Varying an antibody against a viral RNase H domain

The target is the RNase H type-1 domain of the Gag-Pol polyprotein from Jembrana disease virus: IERYPTYYTDGGKKGSKAAAAYWREGKIRREVFPGTNQQAELKAVLMALQDGPAKMNIITDSRYAFEGMREEPETWGREGLWKEIGEELRRKEYVGVSWVPGHKGIGGNTEVDQEVQKALQ

The starting antibody Fv, with its heavy and light chains each numbered sequentially, is: VH: QVQLVQSGAEVKKPGASVKVSCKASGYGFFDTFMNWMRQAPGQGLEWMGWIIVIIREPTYADKFQGRVTFTLDTSISTAYMELSRLRSDDTAVYYCARPVVSRGKYEYYWGQGTLVTVSS VL: DVVMTQSPLSLPVTLGQPASISCRSSQSLLSSNGETDLHWYLQKPGQSPQLLIYLVSNRASGVPDRFSGSGSGTDFTLKISRVEAEDVGVYYCMQESTLPSTFGQGTKLEIK

Modelled complex:
Amino acid sequence: IERYPTYYTDGGKKGSKAAAAYWREGKIRREVFPGTNQQAELKAVLMALQDGPAKMNIITDSRYAFEGMREEPETWGREGLWKEIGEELRRKEYVGVSWVPGHKGIGGNTEVDQEVQKALQ
Amino acid sequence: QVQLVQSGAEVKKPGASVKVSCKASGYGFFDTFMNWMRQAPGQGLEWMGWIIVIIREPTYADKFQGRVTFTLDTSISTAYMELSRLRSDDTAVYYCARPVVSRGKYEYYWGQGTLVTVSS
Amino acid sequence: DVVMTQSPLSLPVTLGQPASISCRSSQSLLSSNGETDLHWYLQKPGQSPQLLIYLVSNRASGVPDRFSGSGSGTDFTLKISRVEAEDVGVYYCMQESTLPSTFGQGTKLEIK
């Protein structure tokens, strides 16, 4: 499990502007859109799932995204971004999800947080 | 029923090492990190560091850097803390602890503690 | 390292009366995401510490509503509106905003 590619995801909001990003070993994908904090966190997870391999890990500082990833996709899969996440999860062989506190100097979490903050400026 | 069950008390001589185990159950072993703390007799709590379980990445408090090692055996959902070059002022109760993140709740569970006594 | 200073260190209280414990950090605990990772623990005699309050003001599961937390920046307070016998123990504030995580010295609450 620790050998699977690991994606750090983060999202944030400033005013009506939301930003989502993932980081893995220098590779970054980010997106800016009108939305909420929760939508930004989920969009970051979705982008990682879309770009990631069949066996992967996700590290998030979002309790919302972490908790939702642990629930049945059918319970959430009829609503917006949770539906898209559910579709991506059906294509996966394994997705590990771990929660960490944000802003603690955890390398990849720091990198992705910086990208979100840049996008929101 | 989240539980963290630690290994039993140990008596060590100065200069020795001790390895404390912490078996986790009732929550996903990879879901969060594991902290290690200690409490000297009659004193307050001291953070020793943590390990991010899913990637096996430890962070050590500066005071313990070079003497402490955190490891995992994921096949039995167990974390380990090893402290080397023990001194009498390392006598303390050692705790593992971890957050549990679930629907609108943030909880923190502690092991029962492991007394390590360092004496001649 | 962030120093957490608690006051008082010893707190004798009459049953049914309010109690207040102060915690001050050597630097602001406000993170850039707007969260303040300041928590309160109670260690009852002979037990492991138990989480009472997380993120300044949120009660942990099963914690009675007579416990409340408040504060911001560097100054934080735990209040007990009416002390009960089961509240005896040592109270710790803890910060997780900056590594290493650090604890206050503890406040020993006793019934007089």

The structures and the effects of every mutation are computed predictions, not measurements.

What happens with heavy I52Y, in CDR-H2? Predicted binding is about the same, so the starting sequence remains the working design. The isoleucine rests against target V100 and I106. Tyrosine keeps both and adds hydrogen bonds to target S98 and the W99 backbone, but heavy F33 loses its contact with target W99. The gains and losses may simply cancel.

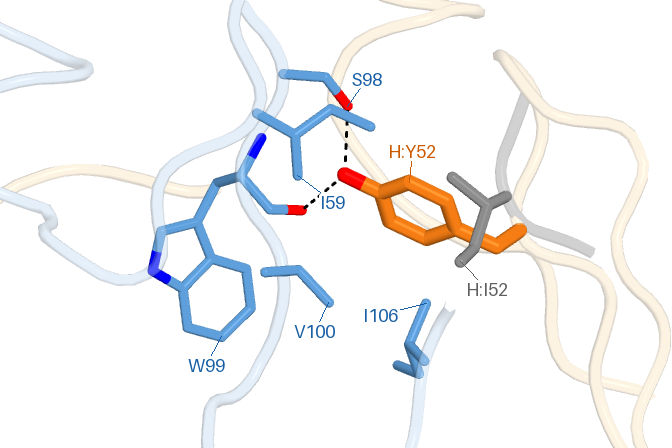
Heavy I52Y, with the old side chain in gray, the new one in orange, and target I59, S98, W99, V100 and I106 in blue. Each close-up shows one of several predicted models, with close polar atoms joined by dashes; the text counts only contacts that most of the models share.

Does heavy G104D, in CDR-H3, make a difference? It ranks level with the working design and is set aside. Glycine makes a backbone hydrogen bond to target E67, while aspartate finds no lasting partner. Its neighbors may compensate, as heavy R103 settles against target E67 and heavy S102 gains a backbone hydrogen bond to target R63.

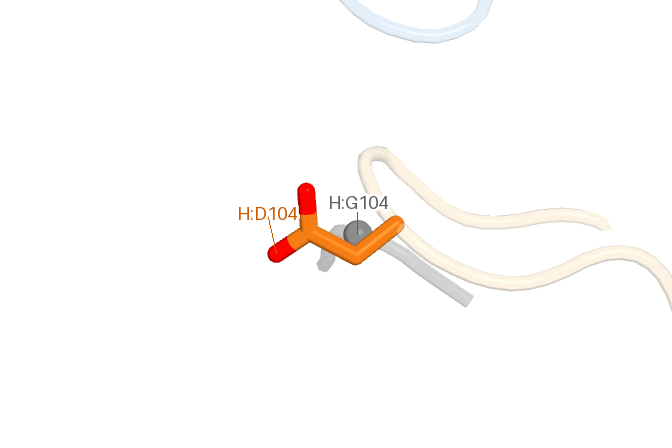
Heavy G104D, with no target residue near enough to draw.

How about heavy S102R, in the same loop? This round gives a slight predicted gain, and R102 enters the working design. Serine and arginine both only graze target E67. A positive charge could suit that acidic neighbor, but no salt bridge appears, and the contacts do not explain the gain.

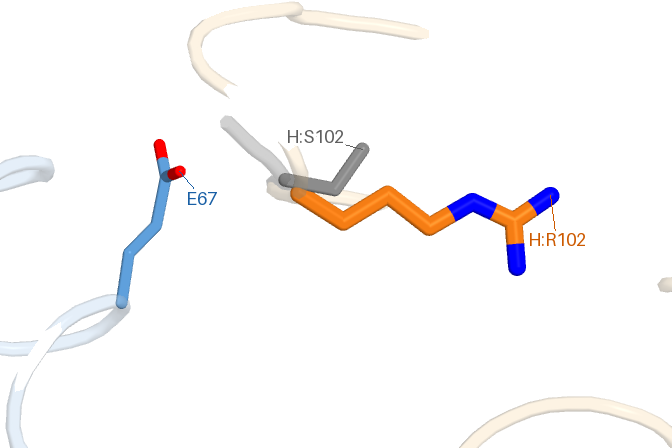
Heavy S102R beside target E67.

What if heavy R102S is paired with heavy R103G? The pair is predicted to bind worse, so both arginines stay. Position 102 still skims target E67, and glycine preserves the backbone hydrogen bond from 103 to that residue. Farther away, heavy I54 and I55 lose touch with target G96 and T6, respectively. Removing positive charge and loosening the loop could each matter, but this round cannot divide the cost between the mutations.

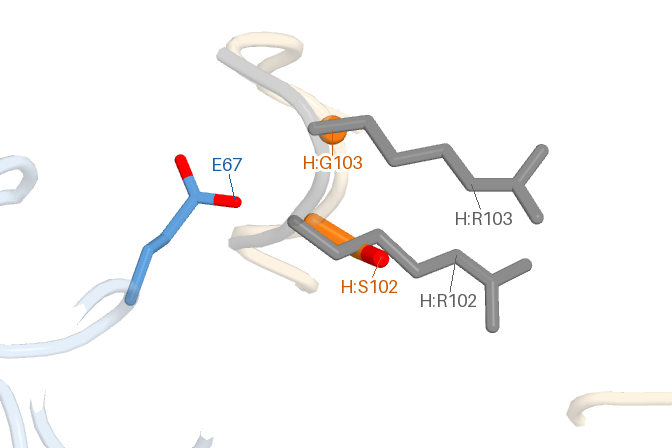
Heavy R102S and R103G near target E67.

Does side-chain shape matter in heavy I54L, in CDR-H2? Leucine is predicted to improve binding and is carried forward. Isoleucine lies across the target's strands at N57, I59, G96 and S98, and leucine trades I59 for V97. Next door, heavy I55 gains contact with target N57 and a backbone hydrogen bond to target R3, although heavy R56 loses its salt bridge to target E2. Since the two side chains are equal in size, branching farther from the backbone probably fits this surface better.

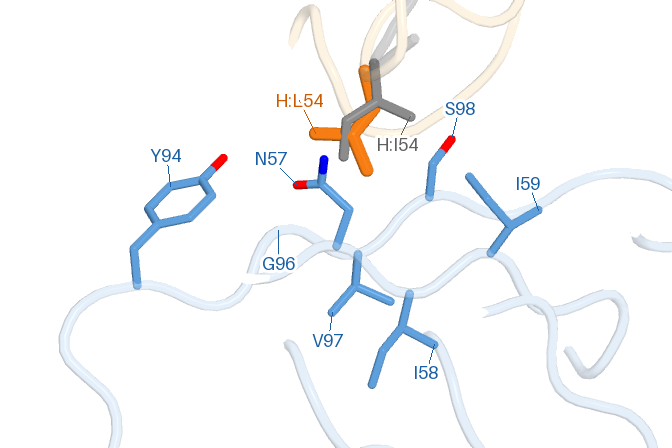
Heavy I54L among target residues including N57, I59, G96, V97 and S98.

What comes of heavy V100E together with heavy R102S? The ranking hardly moves, and neither is kept. Heavy V100 has no stable contact, and heavy R102 only brushes target E67. Both replacements make backbone hydrogen bonds to target R63, but heavy V101 stops leaning on that helix residue. CDR-H3 seems to exchange one set of contacts for a comparable one.

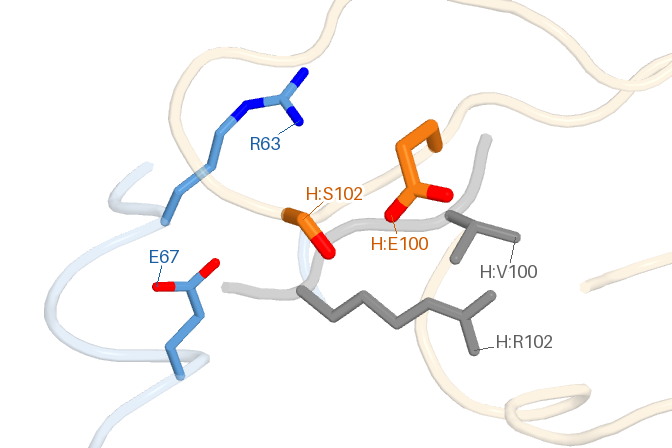
Heavy V100E and R102S with target R63 and E67.

How does heavy R102K compare? Lysine is predicted to bind about as well, and the working design keeps arginine. Each makes only glancing contact with target E67, which suggests that the shape of the charged group matters little at this edge of the interface.

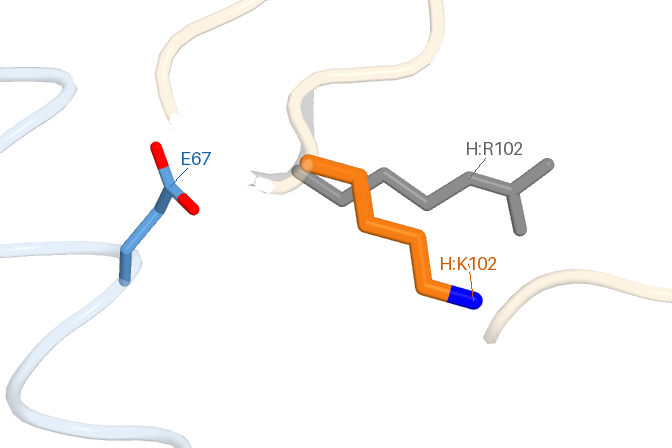
Heavy R102K next to target E67.

What does light L99Y do in CDR-L3? There is no clear predicted gain or loss, so leucine stays. Leucine sits against target K104, in a loop. Tyrosine holds that contact, reaches target I106 and adds a hydrogen bond between its backbone and that of K104. Heavy W50 meanwhile loses target I106, so the ring may mostly redistribute the packing.

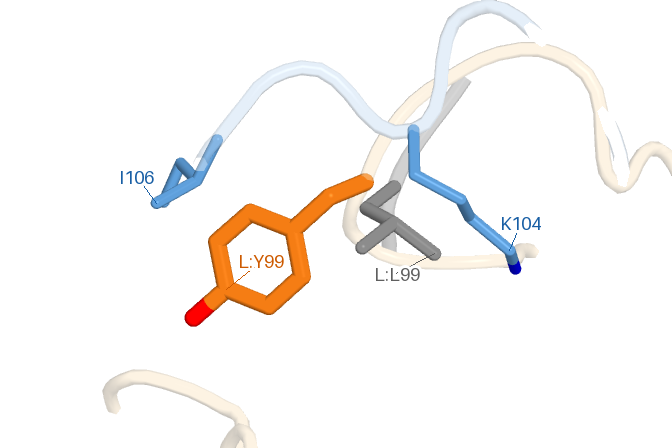
Light L99Y with target K104 and I106.

And heavy E57V, which removes a charge from CDR-H2? It ranks about the same and is not adopted. Glutamate hydrogen bonds to target Y8, whereas valine has no polar side-chain group and makes no persistent contact. That bond may be worth little, or new light chain contacts with target H103, G105 and Q117 may offset its loss.

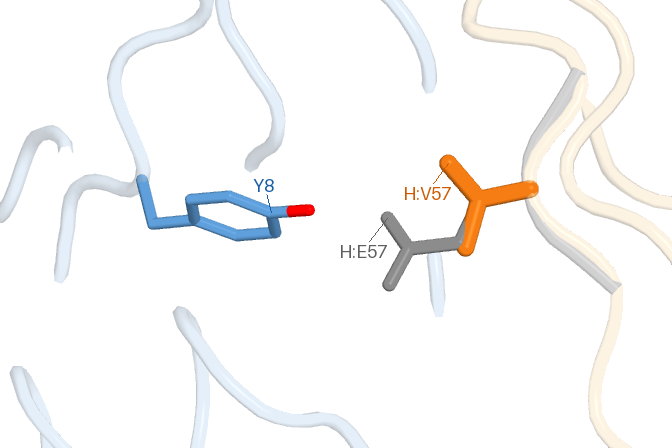
Heavy E57V near target Y8.

What about a small polar side chain, with light L99S? Predicted binding is essentially unchanged, and so is the working design. Serine touches target K104 as leucine does, and also hydrogen bonds to its backbone. With leucine, tyrosine and serine ranking alike, this position appears indifferent to size.

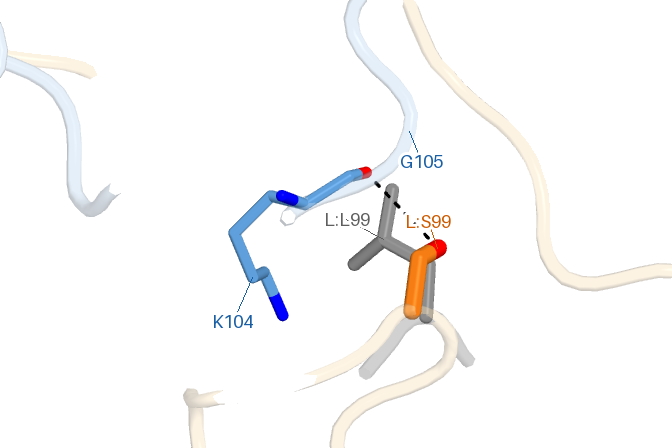
Light L99S alongside target K104 and G105.

What follows from heavy W50M, swapping a CDR-H2 ring for a flexible chain? The two versions rank alike, and tryptophan is retained. It spans target P101, K104 and I106, while methionine reaches only I106. The salt bridge from heavy R56 to target E2 returns, perhaps balancing the reduced packing.

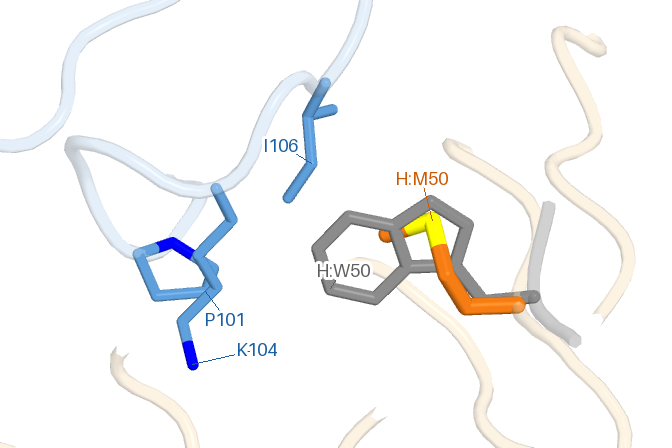
Heavy W50M with target P101, K104 and I106.

How does heavy D31I, in CDR-H1, fare? It brings a large predicted loss and is dropped. Aspartate lies against target F66 and R70, forms a salt bridge with R70, and makes backbone hydrogen bonds to target S98 and W99. Isoleucine preserves the packing and those backbone bonds but cannot pair with the arginine's charge. The missing salt bridge is the likeliest cause, though heavy F30 also loses a backbone hydrogen bond to target S98.

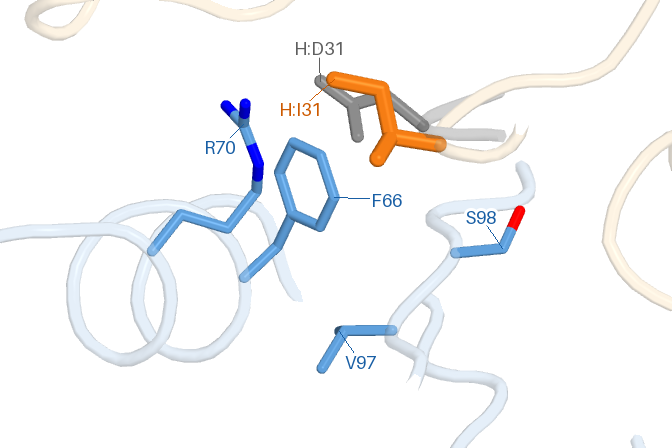
Heavy D31I amid target F66, R70, V97 and S98.

What happens when heavy F33P comes with light T98H? The combination is predicted to bind better, and both join the working design. In CDR-H1, phenylalanine covers target W99, V100 and P101, whereas proline meets only V100. Light 98 stays at the fringe of target H103 and K104 with either side chain. Nearby, light E96 gains contact with target H103, and light L99 with target G105 and I106. Proline might stiffen its own loop or leave room for the target loop to settle against CDR-L3, but neither mutation is tested alone.

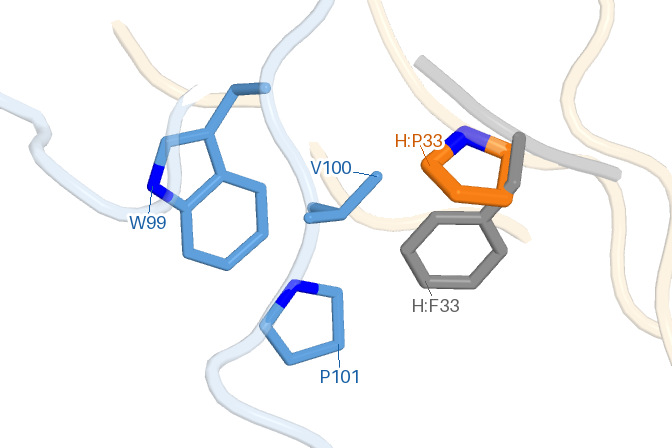
Heavy F33P beside target W99, V100 and P101.

Where does heavy E57I with light S101Y land? The pair ranks lower and is not carried forward. Isoleucine gives up the hydrogen bond to target Y8, while tyrosine presses on target K104 in place of a serine that scarcely reaches target H103. Heavy P33 loses target V100, and heavy W50 loses target H103. Because valine at heavy 57 is tolerated in an earlier round, crowding by the tyrosine is plausible, but the substitution and background differ, so the cause remains open.

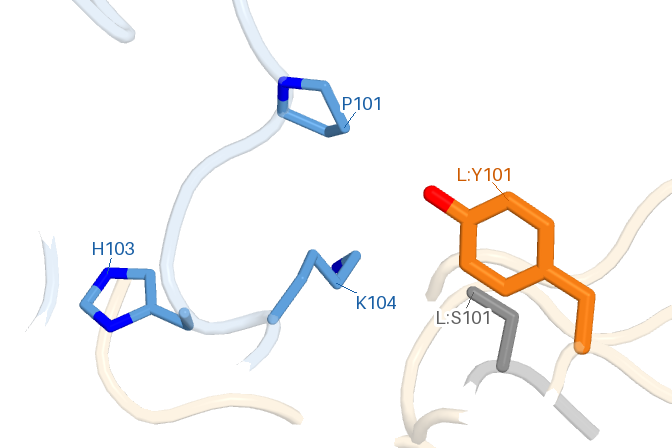
Light S101Y with target P101, H103 and K104.

The best design overall carries heavy F33P, I54L and S102R plus light T98H. It ranks far higher than the start, and its interface is predicted with confidence: VH: QVQLVQSGAEVKKPGASVKVSCKASGYGFFDTPMNWMRQAPGQGLEWMGWIIVLIREPTYADKFQGRVTFTLDTSISTAYMELSRLRSDDTAVYYCARPVVRRGKYEYYWGQGTLVTVSS VL: DVVMTQSPLSLPVTLGQPASISCRSSQSLLSSNGETDLHWYLQKPGQSPQLLIYLVSNRASGVPDRFSGSGSGTDFTLKISRVEAEDVGVYYCMQESHLPSTFGQGTKLEIK

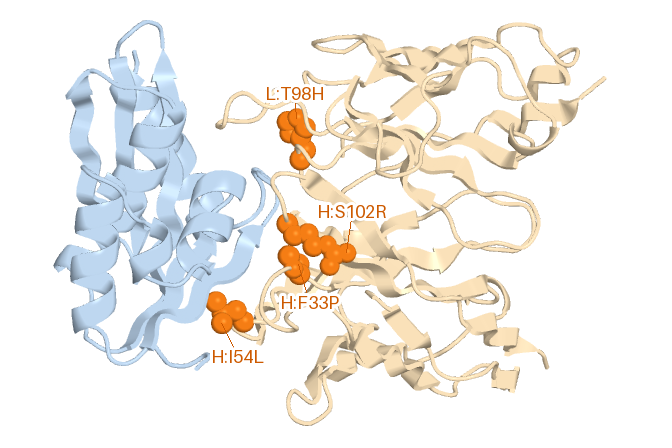
The final complex, with the target in pale blue, the binder in pale orange and the side chains that differ from the start as orange spheres.

So what does this target want from a binder? The predictions most clearly favor aspartate at heavy 31, pairing with target R70 while making backbone hydrogen bonds to the strand at S98 and W99. They also favor nonpolar packing on the target's strands, with leucine preferred to isoleucine at heavy 54. Heavy I55 covers target T6, N57 and I59, while heavy P33 and I52 meet target V100. The proline is supported only in combination with light H98.

In the modelled complex, heavy V101 and Y106 lie against target W99, heavy R103 and G104 make backbone hydrogen bonds to target E67, and light E35 pairs with target R63. Heavy W50 and light E96, S97 and L99 hold the target loop from P101 to I106. These contacts suggest nonpolar groups around the target's tryptophan and complementary charges by its helix, although many of these positions are never varied. Arginine at heavy 102 has a slight edge over serine, and lysine does about as well as arginine.

The predictions leave room for the single substitutions tried at heavy 50, 52, 57 and 104 and at light 99, where extra contacts bring no clear gain. They argue against replacing heavy D31 with a hydrophobic residue, removing both arginines at heavy 102 and 103, or combining heavy I57 with a bulky tyrosine at light 101.